Side-chain preferences of an antibody Fv modelled against a helix-turn-helix protein

The target was a helix-turn-helix domain-containing protein from Gammaproteobacteria. The site comprised a helical surface bearing aromatic and charged side chains, together with a short strand and the C-terminal loop that follows it.

Target sequence: MIQYIKLNNTNQIQINDSGKGVYYALIWFWKGRKTKISYGELSDKSGVSDHGIRFWLRALRNIGVIDIDDESHYLSFTLKHIERDNVEFIYSNF

Starting antibody Fv: VH: EVQLVQSGAEVKKPGESLKISCKGSGYTFTNYLIGWVRQMPGKGLEWMGMINPSNSQARYSPSFQGQVTISADKSITTAYLQWSSLKASDTAMYYCARVLNVEGTMHFDPWGQGTLVTVSS VL: DIVMTQTPLSSPVTLGQPASISCRSSQSPKSWWAPLYYSWLQQRPGQPPRLLIYKGSDRASGVPDRFSGSGAGTDFTLKISRVEAEDVGVYYCMQTYQLPYTFGGGTKVEIK

Folding the sequences together gives this model.
């Protein structure tokens, strides 16, 4: 079943379980007040390979879900939507 | 206070049409989905479908697709469930619920008080 | 469709004793976030359902701390640490991982 992650009714991208894994891992670290993490930590928590992580981080940033500041082994991030609860997982045009 | 108030109980005969309502208050109606759930006498809960009031798009459980119509009128913050031709097997309690989105996960809160529909000859 | 199987069907409990209700989904992602798509509802006699637990383990507003939810994979549990008279009713698990959304068959908690 094809799902989309949607932000603000207009920004959406197709997402699968790997993309959800990256998203929920970022929320888990954010709520734990750890906003500078290694790619290894994100890979371990999300269950997603380093290549998949970089793909999903770009995708989530591009639709405005996160801001990231990327270093070679570390990233720092901010969840832009968390105060408004405006992220949805939808089935196509819903 | 967030509330969903449903229309009153109905007693109908087979073949009649029916439209029941669910009026939301205490929140921005178009920011949330409204779901409909059936509970047959003495039985469990069945998800019938849901509607996005902002664009009137509805989704149905396969078990109810083509059997009912879910609609909304956002100008009066009201969702509807309707049958064109009732059957005796439609006798049940019908609940509406607001569908909350918490970090991309959907949860049903609050629930309406229910509308009892009785269909008998 | 995801089938939610609840056990037991009925749970008679002595007042003040614990109750435990199990729910199993026919399919779920094998990831730690899977429980986020599961919730528990309480339906007291003659009343509409009420959200108790969402995101697998978070209590809804106004729900006392004697209620707790947990789970992993396809197996989820609702526990009531000390059953009170007001806890009598039917409890349902629910999944919102994929359409159509589905409920467990319900577990009746009653005082014996």
């Amino acid at each position: 079943m094809i799902q989309y992650i949607k932000l603000n009714n207009t920004n959406q991208i197709q997402i699968n379980d790997s993309g959800k894994g990256v998203y929920y891992a970022l929320i888990w670290f954010w709520k734990g007040r750890k906003t500078k993490i290694s790619y290894g930590e994100l890979s371990d928590k999300s269950g997603v390979s380093d290549h998949g992580i970089r793909f999903w981080l770009r995708a989530l940033r591009n639709i405005g879900v996160i801001d990231i500041d990327d270093e070679s082994h570390y990233l720092s991030f901010t969840l832009k939507h968390i105060e408004r609860d405006n992220v949805e997982f939808i089935y196509s045009n819903f | 206070e967030v509330q969903l108030v449903q229309s009153g109980a109905e007693v109908k005969k087979p073949g009649e049409s029916l439209k029941i309502s669910c009026k939301g208050s205490g929140y921005t109606f178009t920011n949330y989905l409204i779901g409909w759930v059936r509970q047959m006498p003495g039985k469990g809960l069945e998800w019938m479908g849901m509607i996005n009031p902002s664009n009137s798009q509805a989704r149905y459980s396969p078990s109810f697709q083509g059997q009912v119509t879910i609609s909304a009128d956002k100008s009066i913050t009201t969702a509807y469930l309707q049958w064109s031709s009732l059957k005796a097997s439609d006798t049940a309690m019908y609940y509406c619920a607001r569908v909350l989105n918490v970090e991309g996960t959907m949860h049903f809160d609050p629930w309406g008080q229910g509308t009892l529909v009785t269909v008998s000859s | 469709d995801i089938v939610m199987t609840q056990t037991p069907l009925s749970s008679p409990v002595t007042l003040g004793q614990p109750a435990s209700i199990s729910c199993r989904s026919s399919q779920s992602p094998k990831s730690w976030w899977a429980p986020l798509y599961y919730s528990w509802l309480q339906q007291r006699p003659g009343q509409p359902p009420r959200l108790l637990i969402y995101k697998g383990s978070d209590r809804a507003s106004g729900v006392p701390d004697r209620f707790s939810g947990s789970g992993a994979g396809t197996d989820f549990t609702l526990k009531i640490s000390r059953v009170e008279a007001e806890d009598v009713g039917v409890y349902y698990c629910m999944q919102t991982y994929q359409l159509p959304y589905t409920f467990g068959g319900g577990t009746k908690v009653e005082i014996k």

Binder residues carry the prefix H: for the heavy chain or L: for the light chain, and residues without a prefix belong to the target. Numbering is sequential along each chain and follows no antibody scheme. All structures were predicted, and all outcomes were computed from their interfaces rather than measured.

In the starting model, the heavy-chain loops CDR-H1 and CDR-H2 gathered around the target's terminal Phe94, while CDR-H3 reached Tyr24, Lys31 and Glu88. CDR-L1 lay against the helical surface, and CDR-L3 met Asp17 and Tyr91. Each candidate was made from, and compared with, the best design up to that point, termed the baseline.

1. Incorporating H:Met106→Arg boosted predicted affinity. The methionine in CDR-H3 had made no consistent contact with the target, and the arginine only grazed Phe89, Ile90 and Phe94. Such marginal contacts explain little, although a flexible, charged side chain may have suited the edge of the interface better than a hydrophobic one. The change was carried forward.

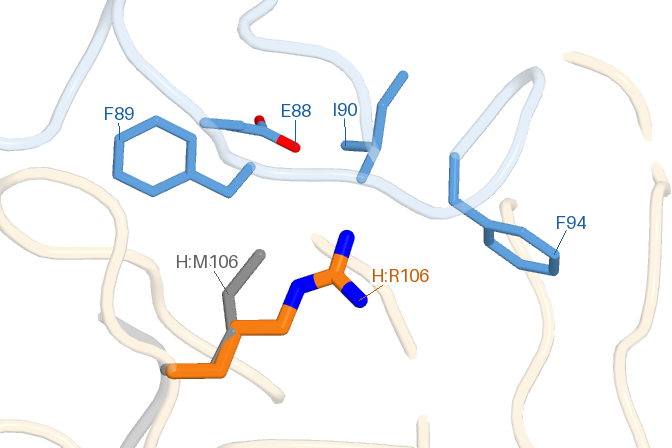
H:Met106→Arg, with the old side chain in gray, the new one in orange, and target Glu88, Phe89, Ile90 and Phe94 in blue. The close-ups each come from a single predicted structure, whose polar contacts are dashed; the text goes by what most predictions agree on, which may be fewer bonds.

2. L:Trp32→Tyr was strongly unfavorable for modelled binding. This CDR-L1 tryptophan had rested against Tyr24, Trp28 and Lys45 and formed a hydrogen bond to the Lys45 backbone. With tyrosine, the complex could not be placed reliably. A single aromatic ring probably could not match both the breadth of the indole and the position of its hydrogen-bond donor, and the baseline was retained.

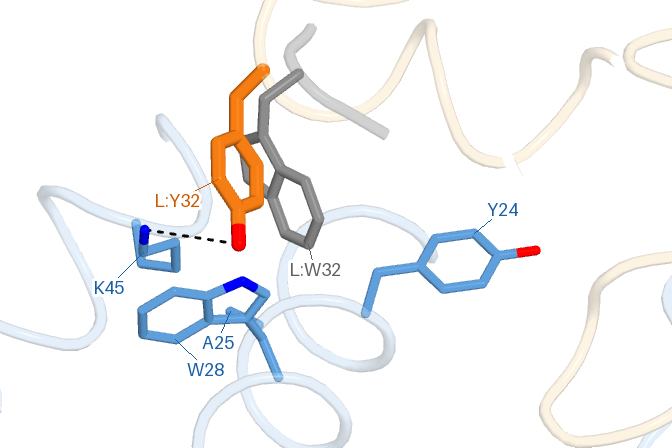
L:Trp32→Tyr beside target Tyr24, Ala25, Trp28 and Lys45.

3. For H:Arg106→Gly, binding was expected to hold at about the baseline level. The arginine's glancing contacts with Phe89, Ile90 and Phe94 disappeared, and glycine made no lasting ones of its own. Since the whole side chain was dispensable, the earlier gain may have owed more to removing methionine than to adding arginine. The baseline kept arginine.

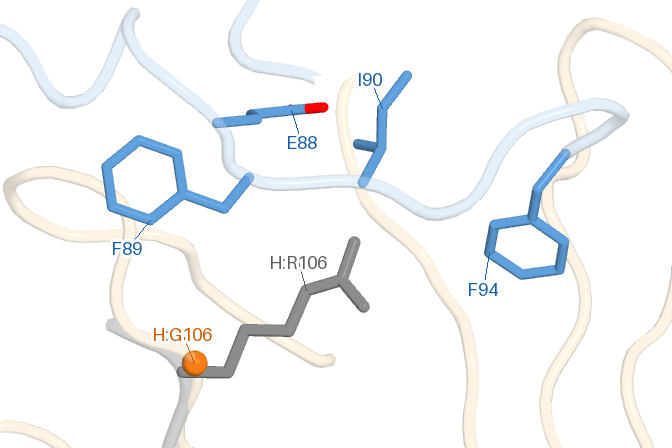
H:Arg106→Gly with target Glu88, Phe89, Ile90 and Phe94.

4. With L:Trp32→Glu, predicted affinity for the target worsened greatly, and the change was rejected. No dependable binding geometry replaced the one in which the indole had covered Tyr24, Trp28 and Lys45. A carboxylate might seem a natural partner for Lys45, but it offers little surface to aromatic neighbors and cannot donate a hydrogen bond to a backbone carbonyl.

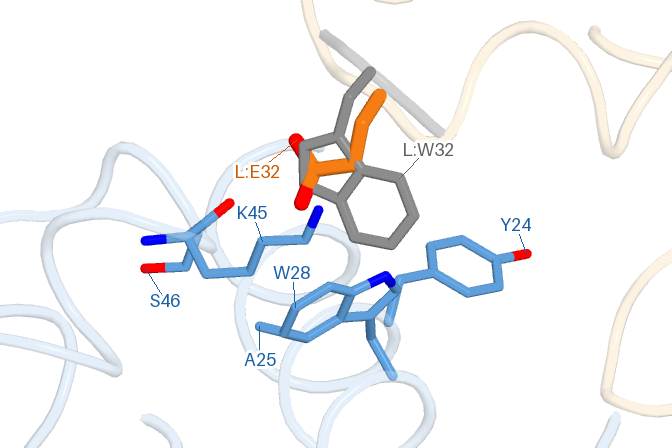
L:Trp32→Glu laid onto the baseline pose, with target Tyr24, Trp28 and Lys45.

5. Computed against the baseline, H:Leu33→Arg was strongly negative for binding. The leucine in CDR-H1 had supplied a nonpolar surface for Phe94, whereas the arginine candidate had no well-defined placement. A long, charged side chain was presumably difficult to accommodate beside the phenyl ring. Leucine was kept.

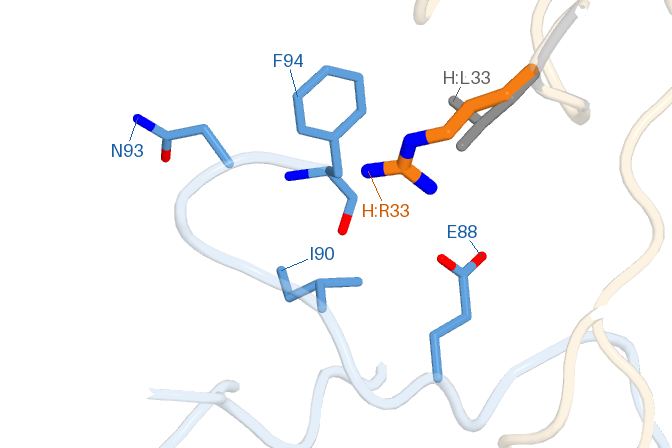
H:Leu33→Arg laid onto the baseline pose, with target Glu88, Ile90, Asn93 and Phe94.

6. The effect of L:Tyr37→Ile was to reduce predicted binding. The CDR-L1 tyrosine had both leaned on target Tyr24 and hydrogen-bonded to it, and with isoleucine the arrangement of the complex became uncertain. Because the ring and the hydroxyl were removed together, this candidate alone could not show which mattered. The baseline stood.

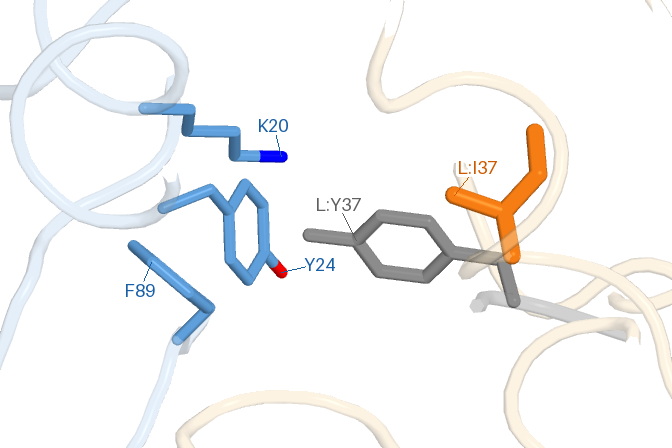
L:Tyr37→Ile near target Lys20, Tyr24 and Phe89.

7. Incorporating H:Arg59→Gln raised the expected affinity. In the baseline, this CDR-H2 arginine had contacted Tyr91 and Phe94 and donated a hydrogen bond to the Tyr91 backbone. Glutamine kept only the packing against Phe94, so the contacts did not account for the gain. One possibility is that a shorter, neutral side chain cost less to bury beside the ring. This candidate became the baseline.

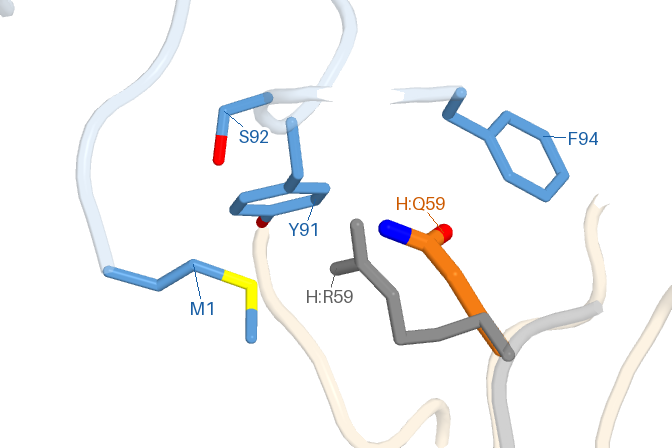
H:Arg59→Gln with target Met1, Tyr91, Ser92 and Phe94.

8. H:Met50→Ile was approximately neutral for modelled binding. Both side chains lay against Phe94 from the same CDR-H2 position, which suggested that either a flexible or a branched hydrophobic residue could provide the necessary surface. Methionine remained in the baseline.

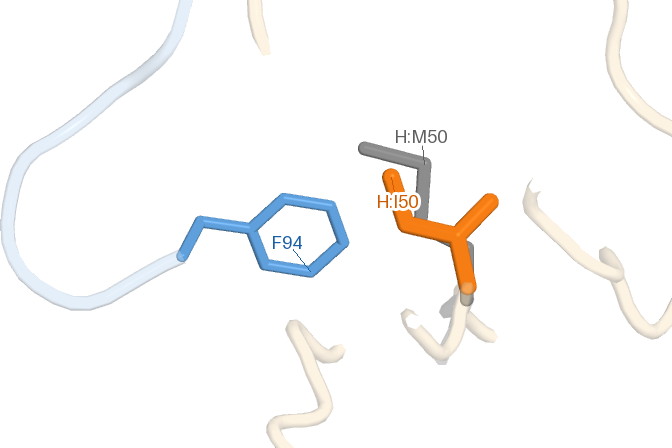
H:Met50→Ile beside target Phe94.

9. For H:Thr105→Val, binding was expected to fall sharply. Threonine and valine each made only slight contact with Tyr24, leaving the size of the loss unexplained. The two are nearly identical in shape, so the threonine hydroxyl may have supported the conformation or solvation of CDR-H3. The change was not adopted.

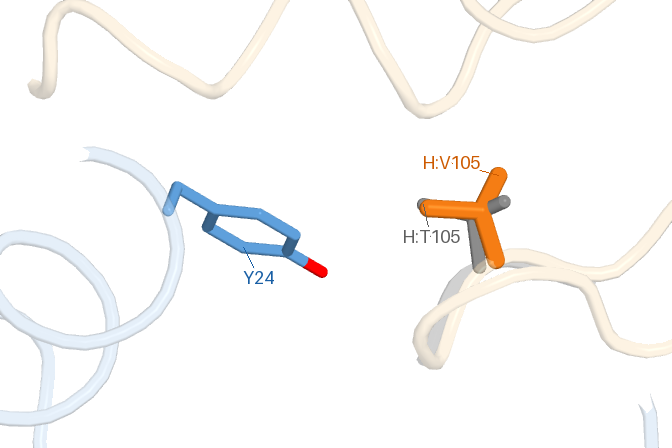
H:Thr105→Val beside target Tyr24.

10. With H:Glu103→Asp, computed affinity for the target worsened. The CDR-H3 glutamate had formed a salt bridge with Lys31, packed against Ile27 and made backbone hydrogen bonds to Tyr24 and Asp85. Aspartate preserved all but the bond to Asp85, while nearby H:Asn101 lost its packing against Glu88. The shorter side chain may have reached Lys31 only by shifting the loop. Glutamate was retained.

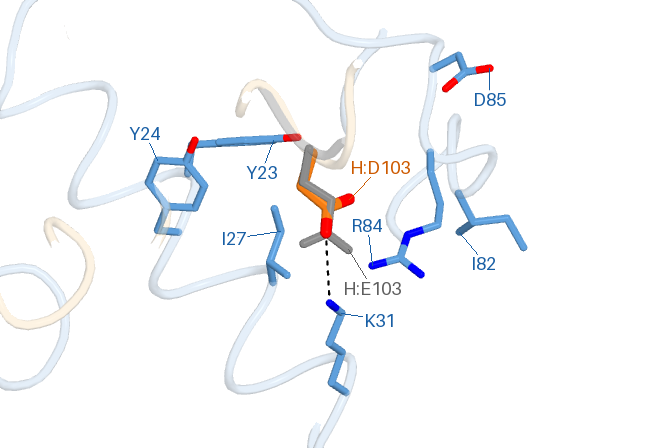
H:Glu103→Asp among target Tyr24, Ile27, Lys31 and Asp85.

11. Relative to the baseline, H:Gln59→Tyr was computed to be strongly negative for binding, and glutamine stayed. Tyrosine touched Phe94 just as glutamine had, so no lost contact explained the result. Taken with the arginine comparison, it suggested that this position preferred a moderately sized side chain to a larger one, even next to an aromatic partner.

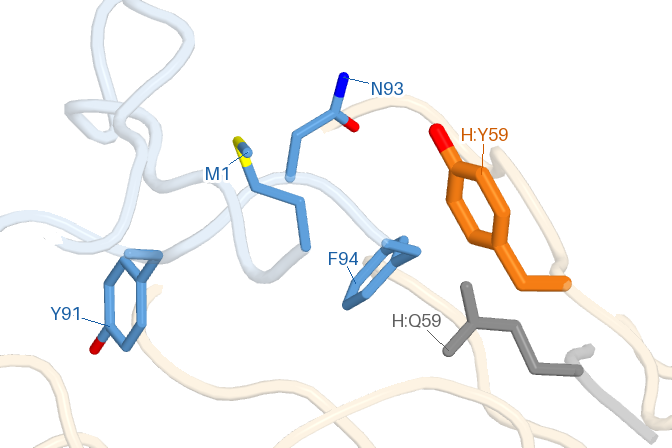
H:Gln59→Tyr with target Met1, Tyr91, Asn93 and Phe94.

12. In essence, L:Leu99→Val greatly reduced predicted binding. The CDR-L3 leucine had engaged Tyr91 through packing and a backbone hydrogen bond, whereas valine merely brushed Met1. The main-chain hydrogen bond between H:Gly104 and Val87 was also lost. The shorter, β-branched residue apparently could not reach Tyr91, with consequences that extended to the heavy chain. The baseline was unchanged.

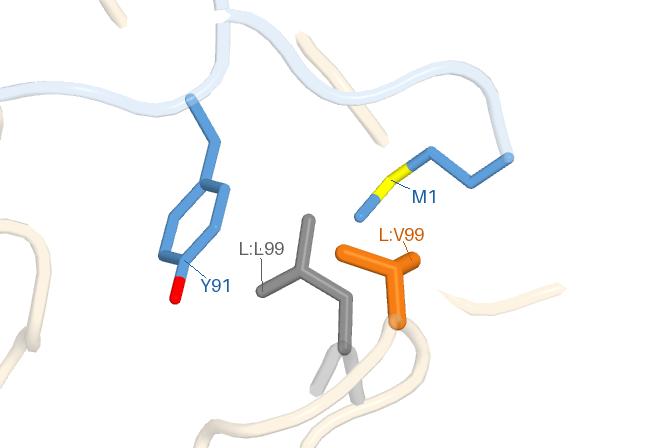
L:Leu99→Val near target Met1 and Tyr91.

13. Incorporating H:Arg106→Phe lowered modelled affinity severely. Arginine had only skirted Glu88, Phe89, Ile90 and Phe94, while phenylalanine settled against Tyr91. Elsewhere, H:Gln59 gained contact with Met1, L:Trp32 gained contact with Ala25, and H:Asn101 bonded to the Phe89 backbone. However, H:Asn101 and H:Gly104 lost their hydrogen bonds to the Val87 backbone, and L:Trp32 parted from Trp28. The new ring seemed to have displaced CDR-H3 along the target strand, at a cost the added contacts did not repay. Arginine was kept.

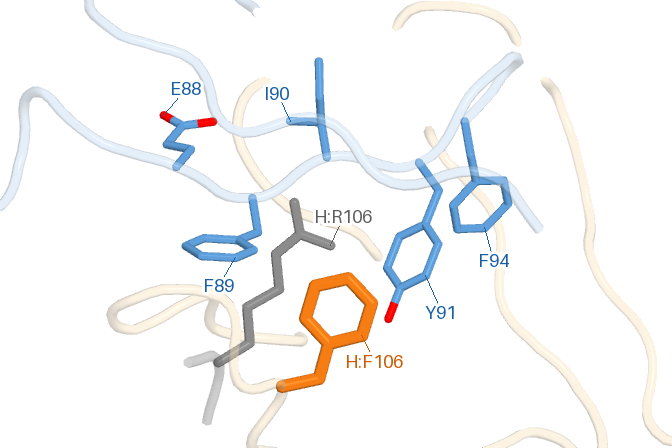
H:Arg106→Phe with target Glu88, Phe89, Ile90, Tyr91 and Phe94.

14. H:Glu103→Lys was highly unfavorable for predicted binding. Lysine maintained the backbone hydrogen bond to Tyr24 and the contact with Ile27, and it also lay against Arg84. The Lys31 salt bridge and the bond to Asp85 disappeared, as did the contact between H:Gln57 and Phe94. Since aspartate had done less harm, placing a positive charge near Lys31 and Arg84 was the likely cause of the larger loss. The candidate was set aside.

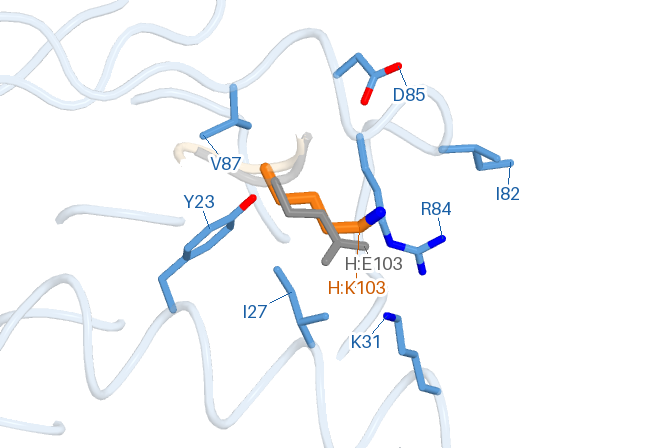
H:Glu103→Lys among target Ile27, Lys31, Arg84 and Asp85.

15. For L:Trp32→Tyr, now made in the baseline containing H:Gln59, binding was again expected to fall steeply. Tryptophan had still contacted Tyr24, Trp28 and Lys45 and bonded to the Lys45 backbone, and tyrosine again yielded no trustworthy placement. The heavy-chain improvement had evidently not eased the dependence on the indole, which was retained.

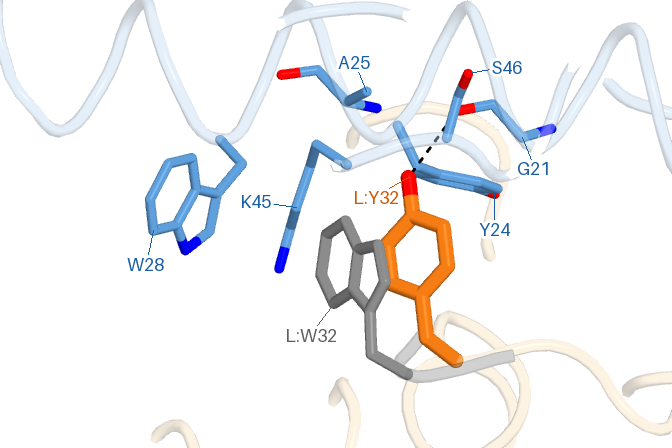
L:Trp32→Tyr with target Gly21, Tyr24, Trp28 and Lys45.

16. With L:Trp32→Asp, modelled affinity for the target became far worse. The orientation of the binder was unresolved, so no new contacts could be assigned. Aspartate shares the charge of glutamate and has less reach, and it probably could not substitute for the indole against Tyr24, Trp28 and Lys45. The baseline stood.

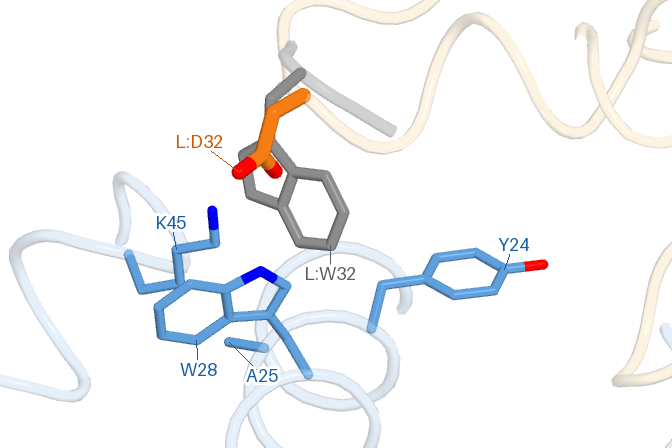
L:Trp32→Asp laid onto the baseline pose, with target Tyr24, Ala25, Trp28 and Lys45.

17. Computed against the baseline, L:Trp32→Asn was strongly negative for binding and was not carried forward. Asparagine is neutral and could in principle donate a hydrogen bond to the Lys45 backbone, yet it too gave no reliable complex. Charge alone therefore seemed insufficient to explain the acidic variants. What every replacement lacked was the broad ring system that had rested on Tyr24 and Trp28.

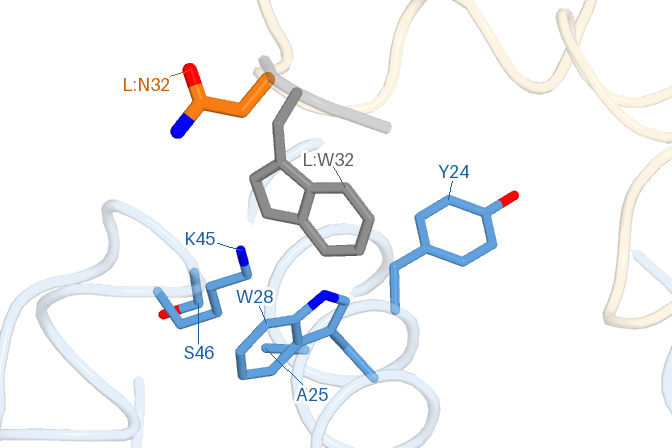
L:Trp32→Asn beside target Tyr24, Trp28, Lys45 and Ser46.

18. The effect of L:Tyr37→Phe was to boost predicted binding. Phenylalanine gave up the hydrogen bond to Tyr24 but stayed against its ring and also met Phe89, while L:Pro29 gained contact with Asp17. Read alongside the isoleucine candidate, this implied that the aromatic ring was the useful feature and that the hydroxyl was a liability among these aromatic neighbors. The change was adopted.

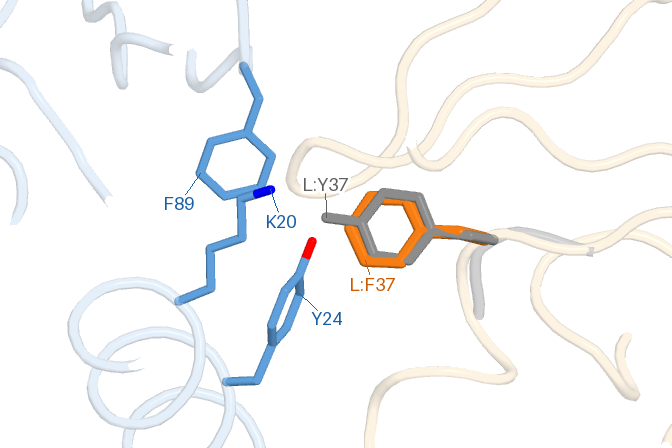
L:Tyr37→Phe near target Lys20, Tyr24 and Phe89.

The best design of the series was candidate 18, which combined H:Met106→Arg/H:Arg59→Gln/L:Tyr37→Phe. It ranked far above the starting design, and its interface was predicted with confidence. In this model H:Arg106 formed a salt bridge with Glu88, although that interaction had not been evident when the change was introduced.

Final sequence: VH: EVQLVQSGAEVKKPGESLKISCKGSGYTFTNYLIGWVRQMPGKGLEWMGMINPSNSQAQYSPSFQGQVTISADKSITTAYLQWSSLKASDTAMYYCARVLNVEGTRHFDPWGQGTLVTVSS VL: DIVMTQTPLSSPVTLGQPASISCRSSQSPKSWWAPLFYSWLQQRPGQPPRLLIYKGSDRASGVPDRFSGSGAGTDFTLKISRVEAEDVGVYYCMQTYQLPYTFGGGTKVEIK

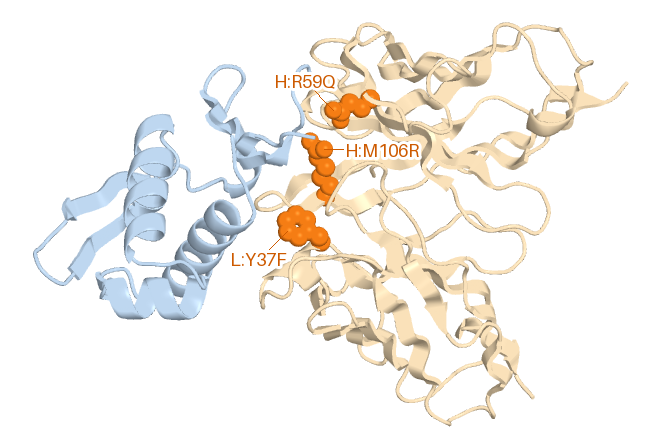
The whole final complex, with the target in pale blue, the binder in pale orange and the side chains that differ from the start as orange spheres.

On the helical surface, the predictions favored large aromatic side chains from CDR-L1. L:Trp32, set against Tyr24, Trp28 and Lys45, tolerated none of the replacements tried, whether aromatic, acidic or amide. At L:37, phenylalanine was preferred to tyrosine, and tyrosine to isoleucine. L:Trp33, L:Leu36 and L:Tyr97 also contacted this surface, but their importance was not tested.

Around the C-terminal loop, the models favored aliphatic or neutral side chains of moderate size. Phe94 was best served by leucine at H:33, methionine or isoleucine at H:50 and glutamine at H:59, and Tyr91 by leucine at L:99. In CDR-H3 they favored glutamate at H:103 opposite Lys31, threonine at H:105, arginine or glycine at H:106, and a loop position that preserved the hydrogen bonds to the Val87 backbone.

The predictions argued against positive charge at H:33 or H:103, a bulky ring at H:59 or H:106, shorter side chains at L:99 or H:103, and replacement of the H:105 hydroxyl with a methyl group. Overall, they favored close aromatic and aliphatic packing with a well-placed acid facing Lys31, and they did not reliably reward additional contacts or hydrogen bonds.